The starting design is a 92-residue minibinder set against the Phage-Barnase-EndoU-ColicinE5/D-RelE like nuclease 3 domain-containing protein from the Patescibacteria group. Every structure and outcome described here is computed, not measured.

The target sequence, possibly one domain of the protein: MLQLTDEQFDKLKSNSEELYKSIGEIYCPYFKEKIVFNAKGLEHLKFKSKNHARSRDDQYIRLKLLHLAPKILELSKTIQGFSERKIFELNRSNHRNEKILVDVNYYEFVAVLEEVRVRIIIKKVGTAPKYFWSIIPHWKVDKITGKRKMNYGNPEDD

The starting binder: MSLSIEEALELLREFLRRRPWALESLIENGFTQEEVEEAVRSDDGSLRVDGRIIVVEFDGEVVNIIIYYPNGNRDFVTLDPRDKLNENYPYQ

In silico complex, binder last:
Amino acid sequence: MLQLTDEQFDKLKSNSEELYKSIGEIYCPYFKEKIVFNAKGLEHLKFKSKNHARSRDDQYIRLKLLHLAPKILELSKTIQGFSERKIFELNRSNHRNEKILVDVNYYEFVAVLEEVRVRIIIKKVGTAPKYFWSIIPHWKVDKITGKRKMNYGNPEDD
Amino acid sequence: MSLSIEEALELLREFLRRRPWALESLIENGFTQEEVEEAVRSDDGSLRVDGRIIVVEFDGEVVNIIIYYPNGNRDFVTLDPRDKLNENYPYQ
Repeated sequence: MLQLTDEQFDKLKSNSEELYKSIGEIYCPYFKEKIVFNAKGLEHLKFKSKNHARSRDDQYIRLKLLHLAPKILELSKTIQGFSERKIFELNRSNHRNEKILVDVNYYEFVAVLEEVRVRIIIKKVGTAPKYFWSIIPHWKVDKITGKRKMNYGNPEDD
Repeated sequence: MSLSIEEALELLREFLRRRPWALESLIENGFTQEEVEEAVRSDDGSLRVDGRIIVVEFDGEVVNIIIYYPNGNRDFVTLDPRDKLNENYPYQ
């Protein structure tokens, strides 16, 4: 059903959060290491930023596709994109204000599974473990034409 | 086994034809396919566009398209023939 009541949507959300929490960690052959499905990734499925919830439709499609993320990561032997960022942060250790350089990297897997194309984004901040950041449907509805178009965009801005 | 410029261009074009997501990623970053091909034709595999540098590197059958930003950030688009999960993408 394309039209859901608030109760039906809340049930989908609850079921999808239960699924997410069951994933834990997934071994990715490309990285030869495990990828963590933590609270930051779950929050990012629902919120673009701290005070900016994603639309109901955007949340719906991401939650519906969520099950593909661990399956794709387990099969991924190659990568499709990679973004390196260097960000200065203020460090207030030892009663000093120091700028330190922190690496923030985004890793993109583009895959078709179960006849659906998605972009899986993995994020790494500094020396912390890599974690699931986003699943993005590779197409979206063009609001002007009503037809499907590619859903492109930098992973950093999702 | 080094590639001629024409061989490199044909490889790049075939990759982009079969992987439309890669071309759209380049367009979102402000590059055209013609600019990527111009980088391939250059002596050092690079082209400067609006303070950014696009580099096309061939490592065997793998093609890396790299964007260097003035602030030291980098973006990579990797085209790898071993990439089996996205070869069947339904083209819109």

The binder's fourth strand lies along a target strand, with R74, F76 and T78 making backbone hydrogen bonds to target E84, F82 and Q80. On its second helix, W21 rests against target Q80, V110 and H138, while P20, E24 and E28 meet the stretch from target M150 to G153. A binder loop carrying D80, D83, L85, N86 and Y89 covers the surface around target T78 and V112. Residues belong to the binder unless marked as the target's. Each mutant is made from the best design so far, the incumbent, and compared with it.

Does W21Y/Q92E strengthen predicted binding to the target? No, it becomes far weaker. W21 has been resting on target Q80, V110 and H138, whereas Q92 has no lasting partner, and the mutant cannot be placed reliably. Tyrosine may cover too little of the surface under tryptophan's double ring, though the added charge at the tail could also matter.

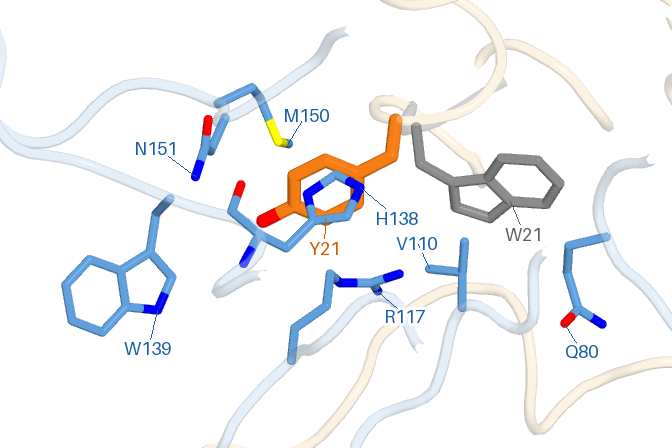
W21Y overlaid on the incumbent's pose near target Q80, V110 and H138, with the old side chain gray, the new one orange and target residues blue. The close-ups each come from a single predicted structure, whose polar contacts are dashed; some don't hold up in repeat predictions, and the text doesn't count them.

Which word fits the predicted binding of R74K/D83Y, stronger or weaker? Weaker, by a wide margin. In the incumbent, R74 forms a salt bridge with target E84, and D83 lies against target T78 and hydrogen-bonds to target Q80. No dependable arrangement emerges for the mutant. Lysine keeps the charge but lacks arginine's forked tip, and tyrosine is much bulkier than aspartate, so either replacement could be responsible.

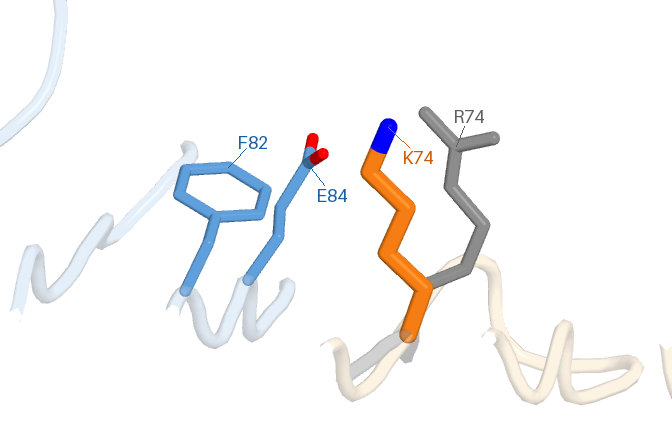
R74K beside target F82 and E84.

How does E24R/N86L affect recognition of the target? Predicted recognition suffers badly. E24 has been touching target M150 and Y152, and N86 hydrogen-bonding to the backbone of target V110, but the mutant's position is uncertain. The charge reversal is one possible cause, and leucine's inability to form a side-chain hydrogen bond is another.

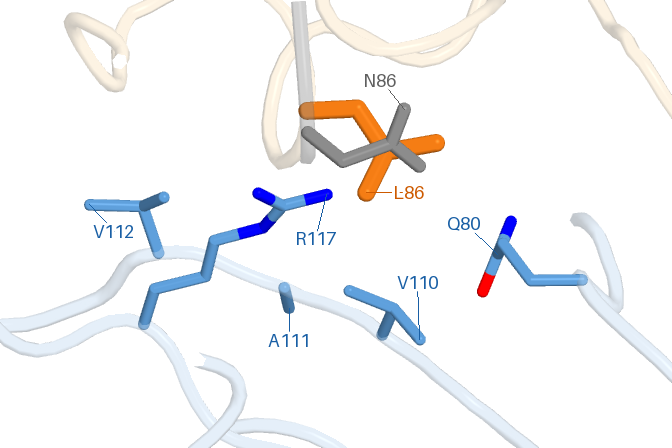
N86L near target V110, A111 and V112.

Where does E28R/G30F land relative to the incumbent? Above it in predicted binding, so both replacements carry forward. E28 simply leans on target Y152 and G153. With the binder shifted, R28 still touches target Y152 and forms a salt bridge with target E108, despite the nearby positive charge of target R119. Position 30 has no steady contact either way. The bridge is a plausible source of the gain, although this pair cannot establish that.

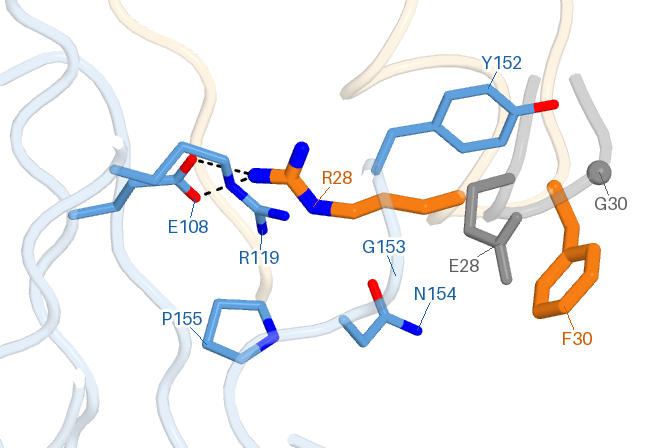
E28R/G30F with target E108, R119, Y152 and G153.

Is R74V/Q92D expected to strengthen binding? No, predicted binding gets much weaker. R74 holds target E84 through both backbone and side chain, while Q92 only brushes target E115, V116 and W139. The mutant has no trustworthy placement. Valine generally suits strands but cannot form a salt bridge, which may account for part of the loss.

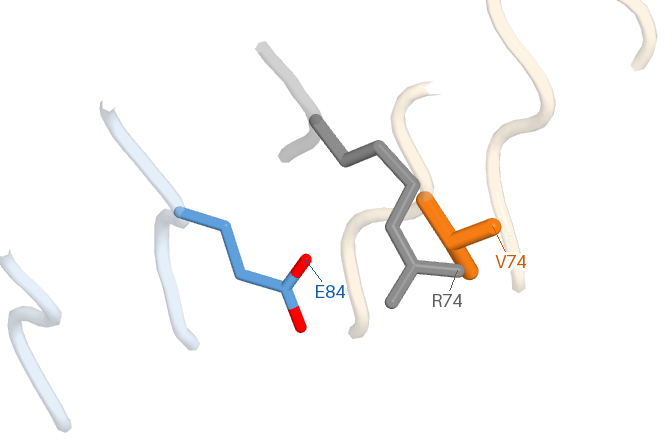
R74V overlaid on the incumbent's pose beside target E84.

Is the modelled binding of E24M stronger or weaker? Much weaker. In the incumbent's shifted position, E24 forms a salt bridge with target R117; with methionine there, no convincing complex appears. This lone replacement shows that position 24 matters, probably because a neutral side chain cannot balance the target's arginine.

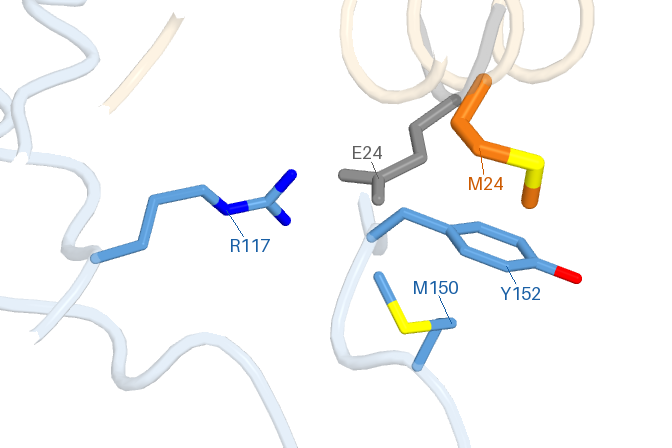
E24M overlaid on the incumbent's pose near target R117, M150 and Y152.

What does D83R do to recognition of the target? Computed recognition falls sharply. D83 sits against target T78 and hydrogen-bonds to target Q80, and the mutant's placement is unresolved. A long, positive side chain seems ill suited to a site occupied by a short hydrogen-bond acceptor.

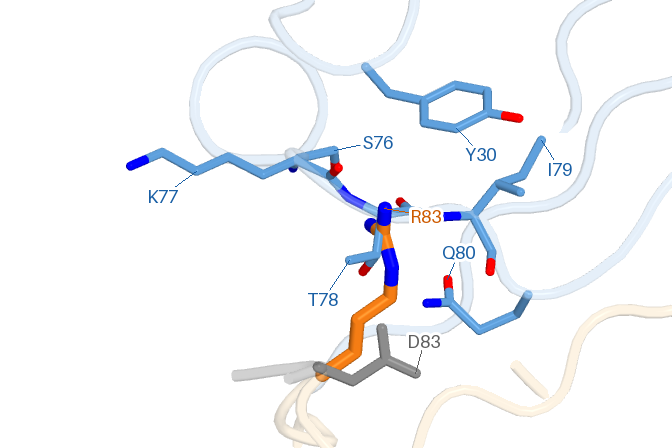
D83R overlaid on the incumbent's pose near target K77, T78 and Q80.

Where does N29R stand against the incumbent? Above it in the predictions, and it becomes the new incumbent. N29 has no regular partner, while R29 grazes target S83, N154 and P155. Arginine offers extra reach and a charge, but such faint contacts do not explain the improvement.

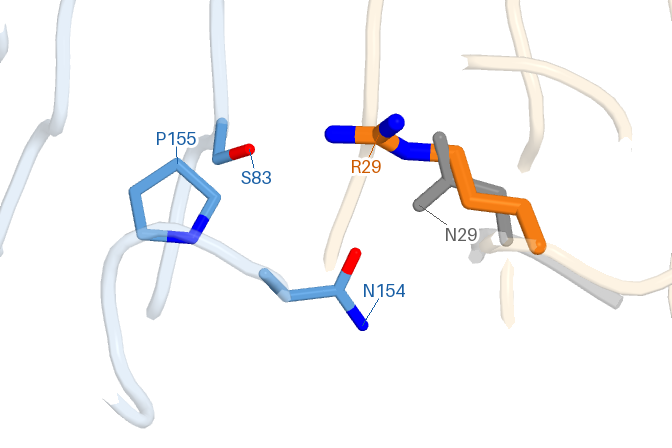
N29R with target S83, N154 and P155.

Does D75L/D83P tighten predicted binding? No, it weakens it greatly. D75 supplies a hydrogen bond to target S83 and a salt bridge with target R85, and D83 a hydrogen bond to target Q80. Neither new side chain can make those bonds, and proline also constrains the backbone. Any of these changes might explain why the mutant cannot be positioned with confidence.

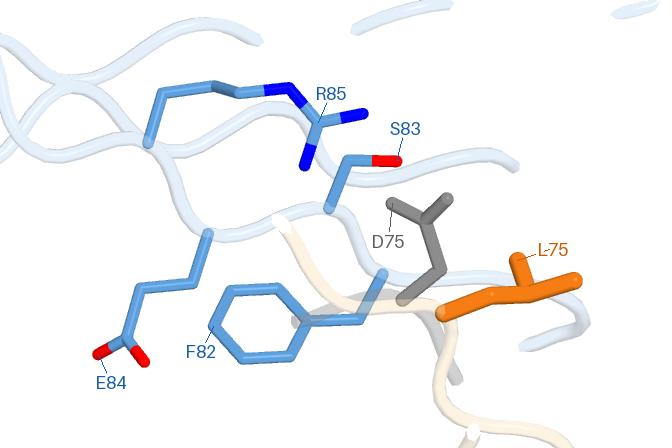
D75L overlaid on the incumbent's pose near target S83 and R85.

Stronger or weaker: how is R28Q/Y89K predicted to bind? Far weaker. Q28 gives up the salt bridge with target E108 and settles against target M150 and Y152, while K89 touches target V112 as tyrosine does. The binder shifts, bringing E24 against target W139 and R29 against target Y152, and N86 no longer nestles against target V110. The result fits a useful positive charge at 28, though losing the ring at 89 may contribute.

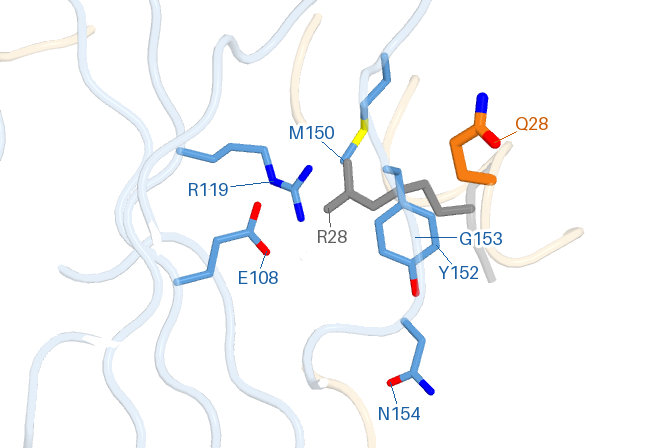
R28Q among target E108, R119, M150 and Y152.

How well does the binder recognise the target after R82M? Less well, according to the prediction. Arginine and methionine both merely skim target T78, so the contacts leave the decline unexplained. A charged residue may simply suit this loop position better than a hydrophobic one.

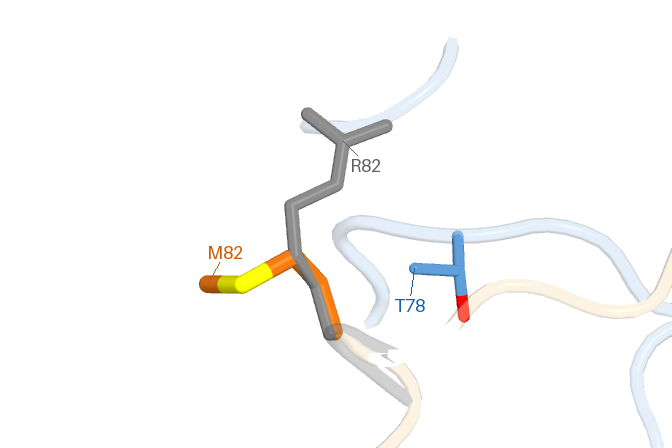
R82M beside target T78.

Where does F30G/F76V fall relative to the incumbent? Above it in predicted binding, so both replacements are kept alongside R28 and R29. The restored G30 lightly brushes target K149, where F30 has no steady contact. V76 preserves both the backbone hydrogen bond and the packing with target F82, and R28 now lies against target R119. Valine's preference for strands may help, as may glycine's flexibility in a loop, but their shares cannot be separated.

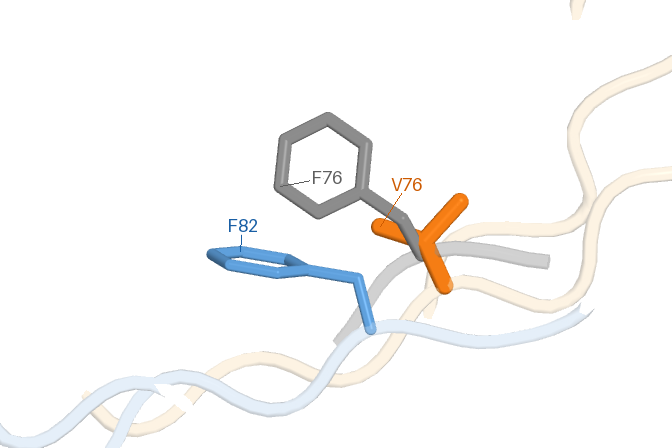
F76V beside target F82.

Does W21E/N73S make for stronger computed binding? No, it is far weaker. S73 keeps asparagine's contacts with target R85 and K86. E21 stays on target V110 but exchanges target Q80 for target H138. Nearby, E24 loses its bridge to target R117, N86 switches its hydrogen bond from target V110 to target R117, and R28 leaves target R119. Replacing a broad ring with an acid may unsettle this network, although N73S could share the blame.

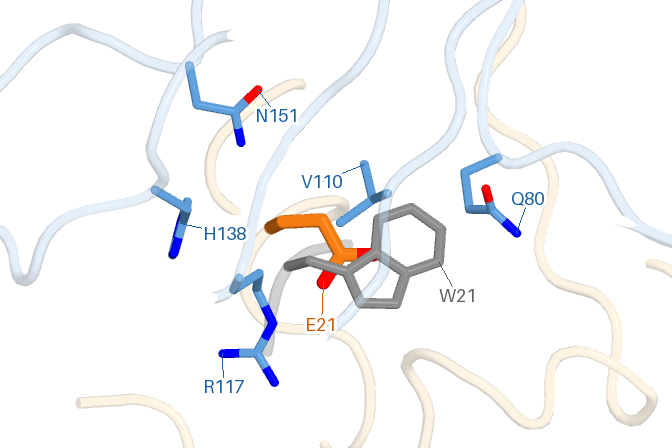
W21E among target Q80, V110, R117 and H138.

Is stronger or weaker the word for the predicted binding of W21S/Q92S? Weaker, and greatly so. Where W21 presses on target Q80 and V110, S21 scarcely reaches target V110 and R117. S92 loses glutamine's glancing contacts with target E115 and R117. Added packing between R74 and target E84 does not compensate, plausibly because serine leaves so much of tryptophan's space empty.

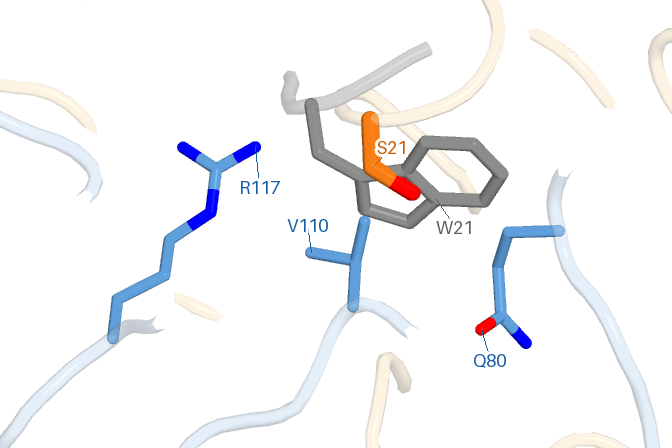
W21S near target Q80, V110 and R117.

What is the effect of W21D/Y89W on recognition? Modelled recognition suffers. D21 retains contact with target V110 but not target Q80, which R19 now touches, and W89 rests on target V112 like the tyrosine. R28 and R29, both salt-bridged to target E108 in the incumbent, lose those bridges, and R28 parts from target R119. This suggests W21 helps seat the helix, though neither replacement is tested alone.

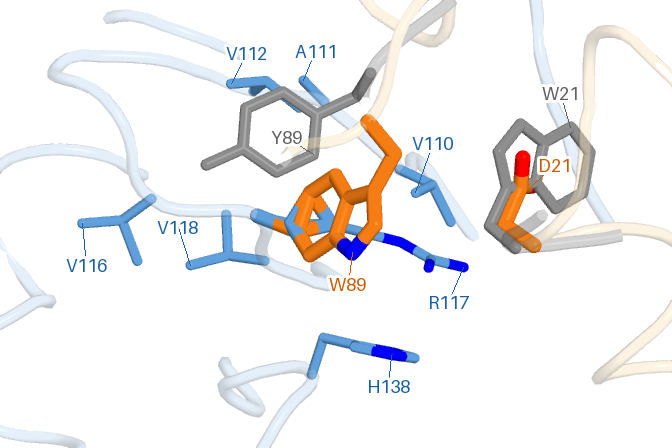
W21D/Y89W with target V110, V112, R117 and H138.

Where does R29T/N86L rank against the incumbent? Far below it in predicted binding. T29 loses the bridge to target E108 and finds no other partner. L86 still touches target V110 but cannot hydrogen-bond to its backbone. As the binder shifts, W21 moves from target V110 to target H138, E24 trades its bridge with target R117 for contact with target M150, R28 leaves target R119, and R74 gains packing against target E84. Losing either polar link could prompt this rearrangement.

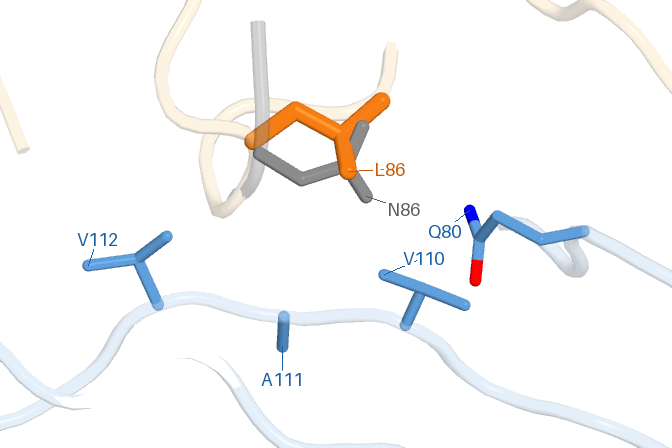
N86L near target Q80, V110, A111 and V112.

Does E24F strengthen predicted binding? No, it gets weaker. E24 forms a salt bridge with target R117, hydrogen-bonds to target H138 and fits against target H138 and V141. F24 instead lies on target M150, and R28 loses its packing with target R119. As with methionine, hydrophobic bulk appears to be a poor substitute for the carboxylate.

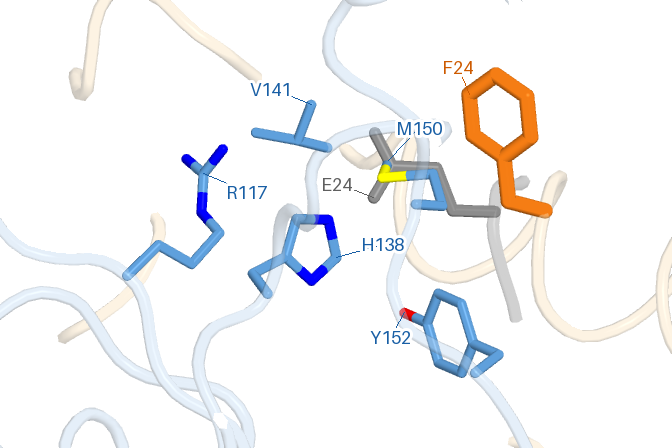
E24F among target R117, H138, V141 and M150.

The best design overall is the incumbent produced by F30G/F76V. It differs from the start by E28R/N29R/F76V, is predicted to bind far better, and has a confidently modelled interface.

Its sequence: MSLSIEEALELLREFLRRRPWALESLIRRGFTQEEVEEAVRSDDGSLRVDGRIIVVEFDGEVVNIIIYYPNGNRDVVTLDPRDKLNENYPYQ

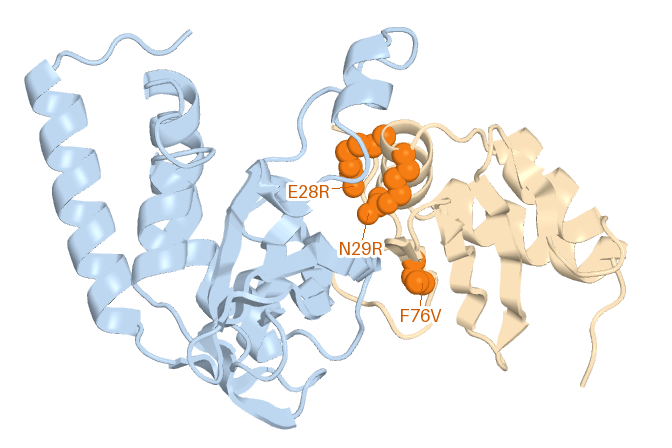
The whole final complex, with the target pale blue, the binder pale orange and side chains that differ from the start as orange spheres.

Against this target, the predictions favor a binder strand paired with the backbone of target Q80, F82 and E84, with R74 and D75 supplying charges opposite to target E84 and R85. Valine suffices at 76. On the helix, they favor a large aromatic residue at 21 over target Q80 and V110, glutamate at 24 facing target R117 and H138, and arginines at 28 and 29 within reach of target E108. In the loop, they favor keeping R82 and the short polar D83 and N86, the last two bonding to target Q80 and the backbone of target V110. L85 and Y89 provide packing around target A111 and V112, although L85 is never varied.

The evidence is clearest at 24, 29, 82 and 83, where single replacements are compared; the other preferences are inferred from pairs. The predictions favor avoiding hydrophobic residues at 24, methionine at 82 and arginine at 83, and, more tentatively, smaller or acidic residues at 21 and replacements that remove the salt bridges or hydrogen bonds at 28, 29, 74, 75 and 86.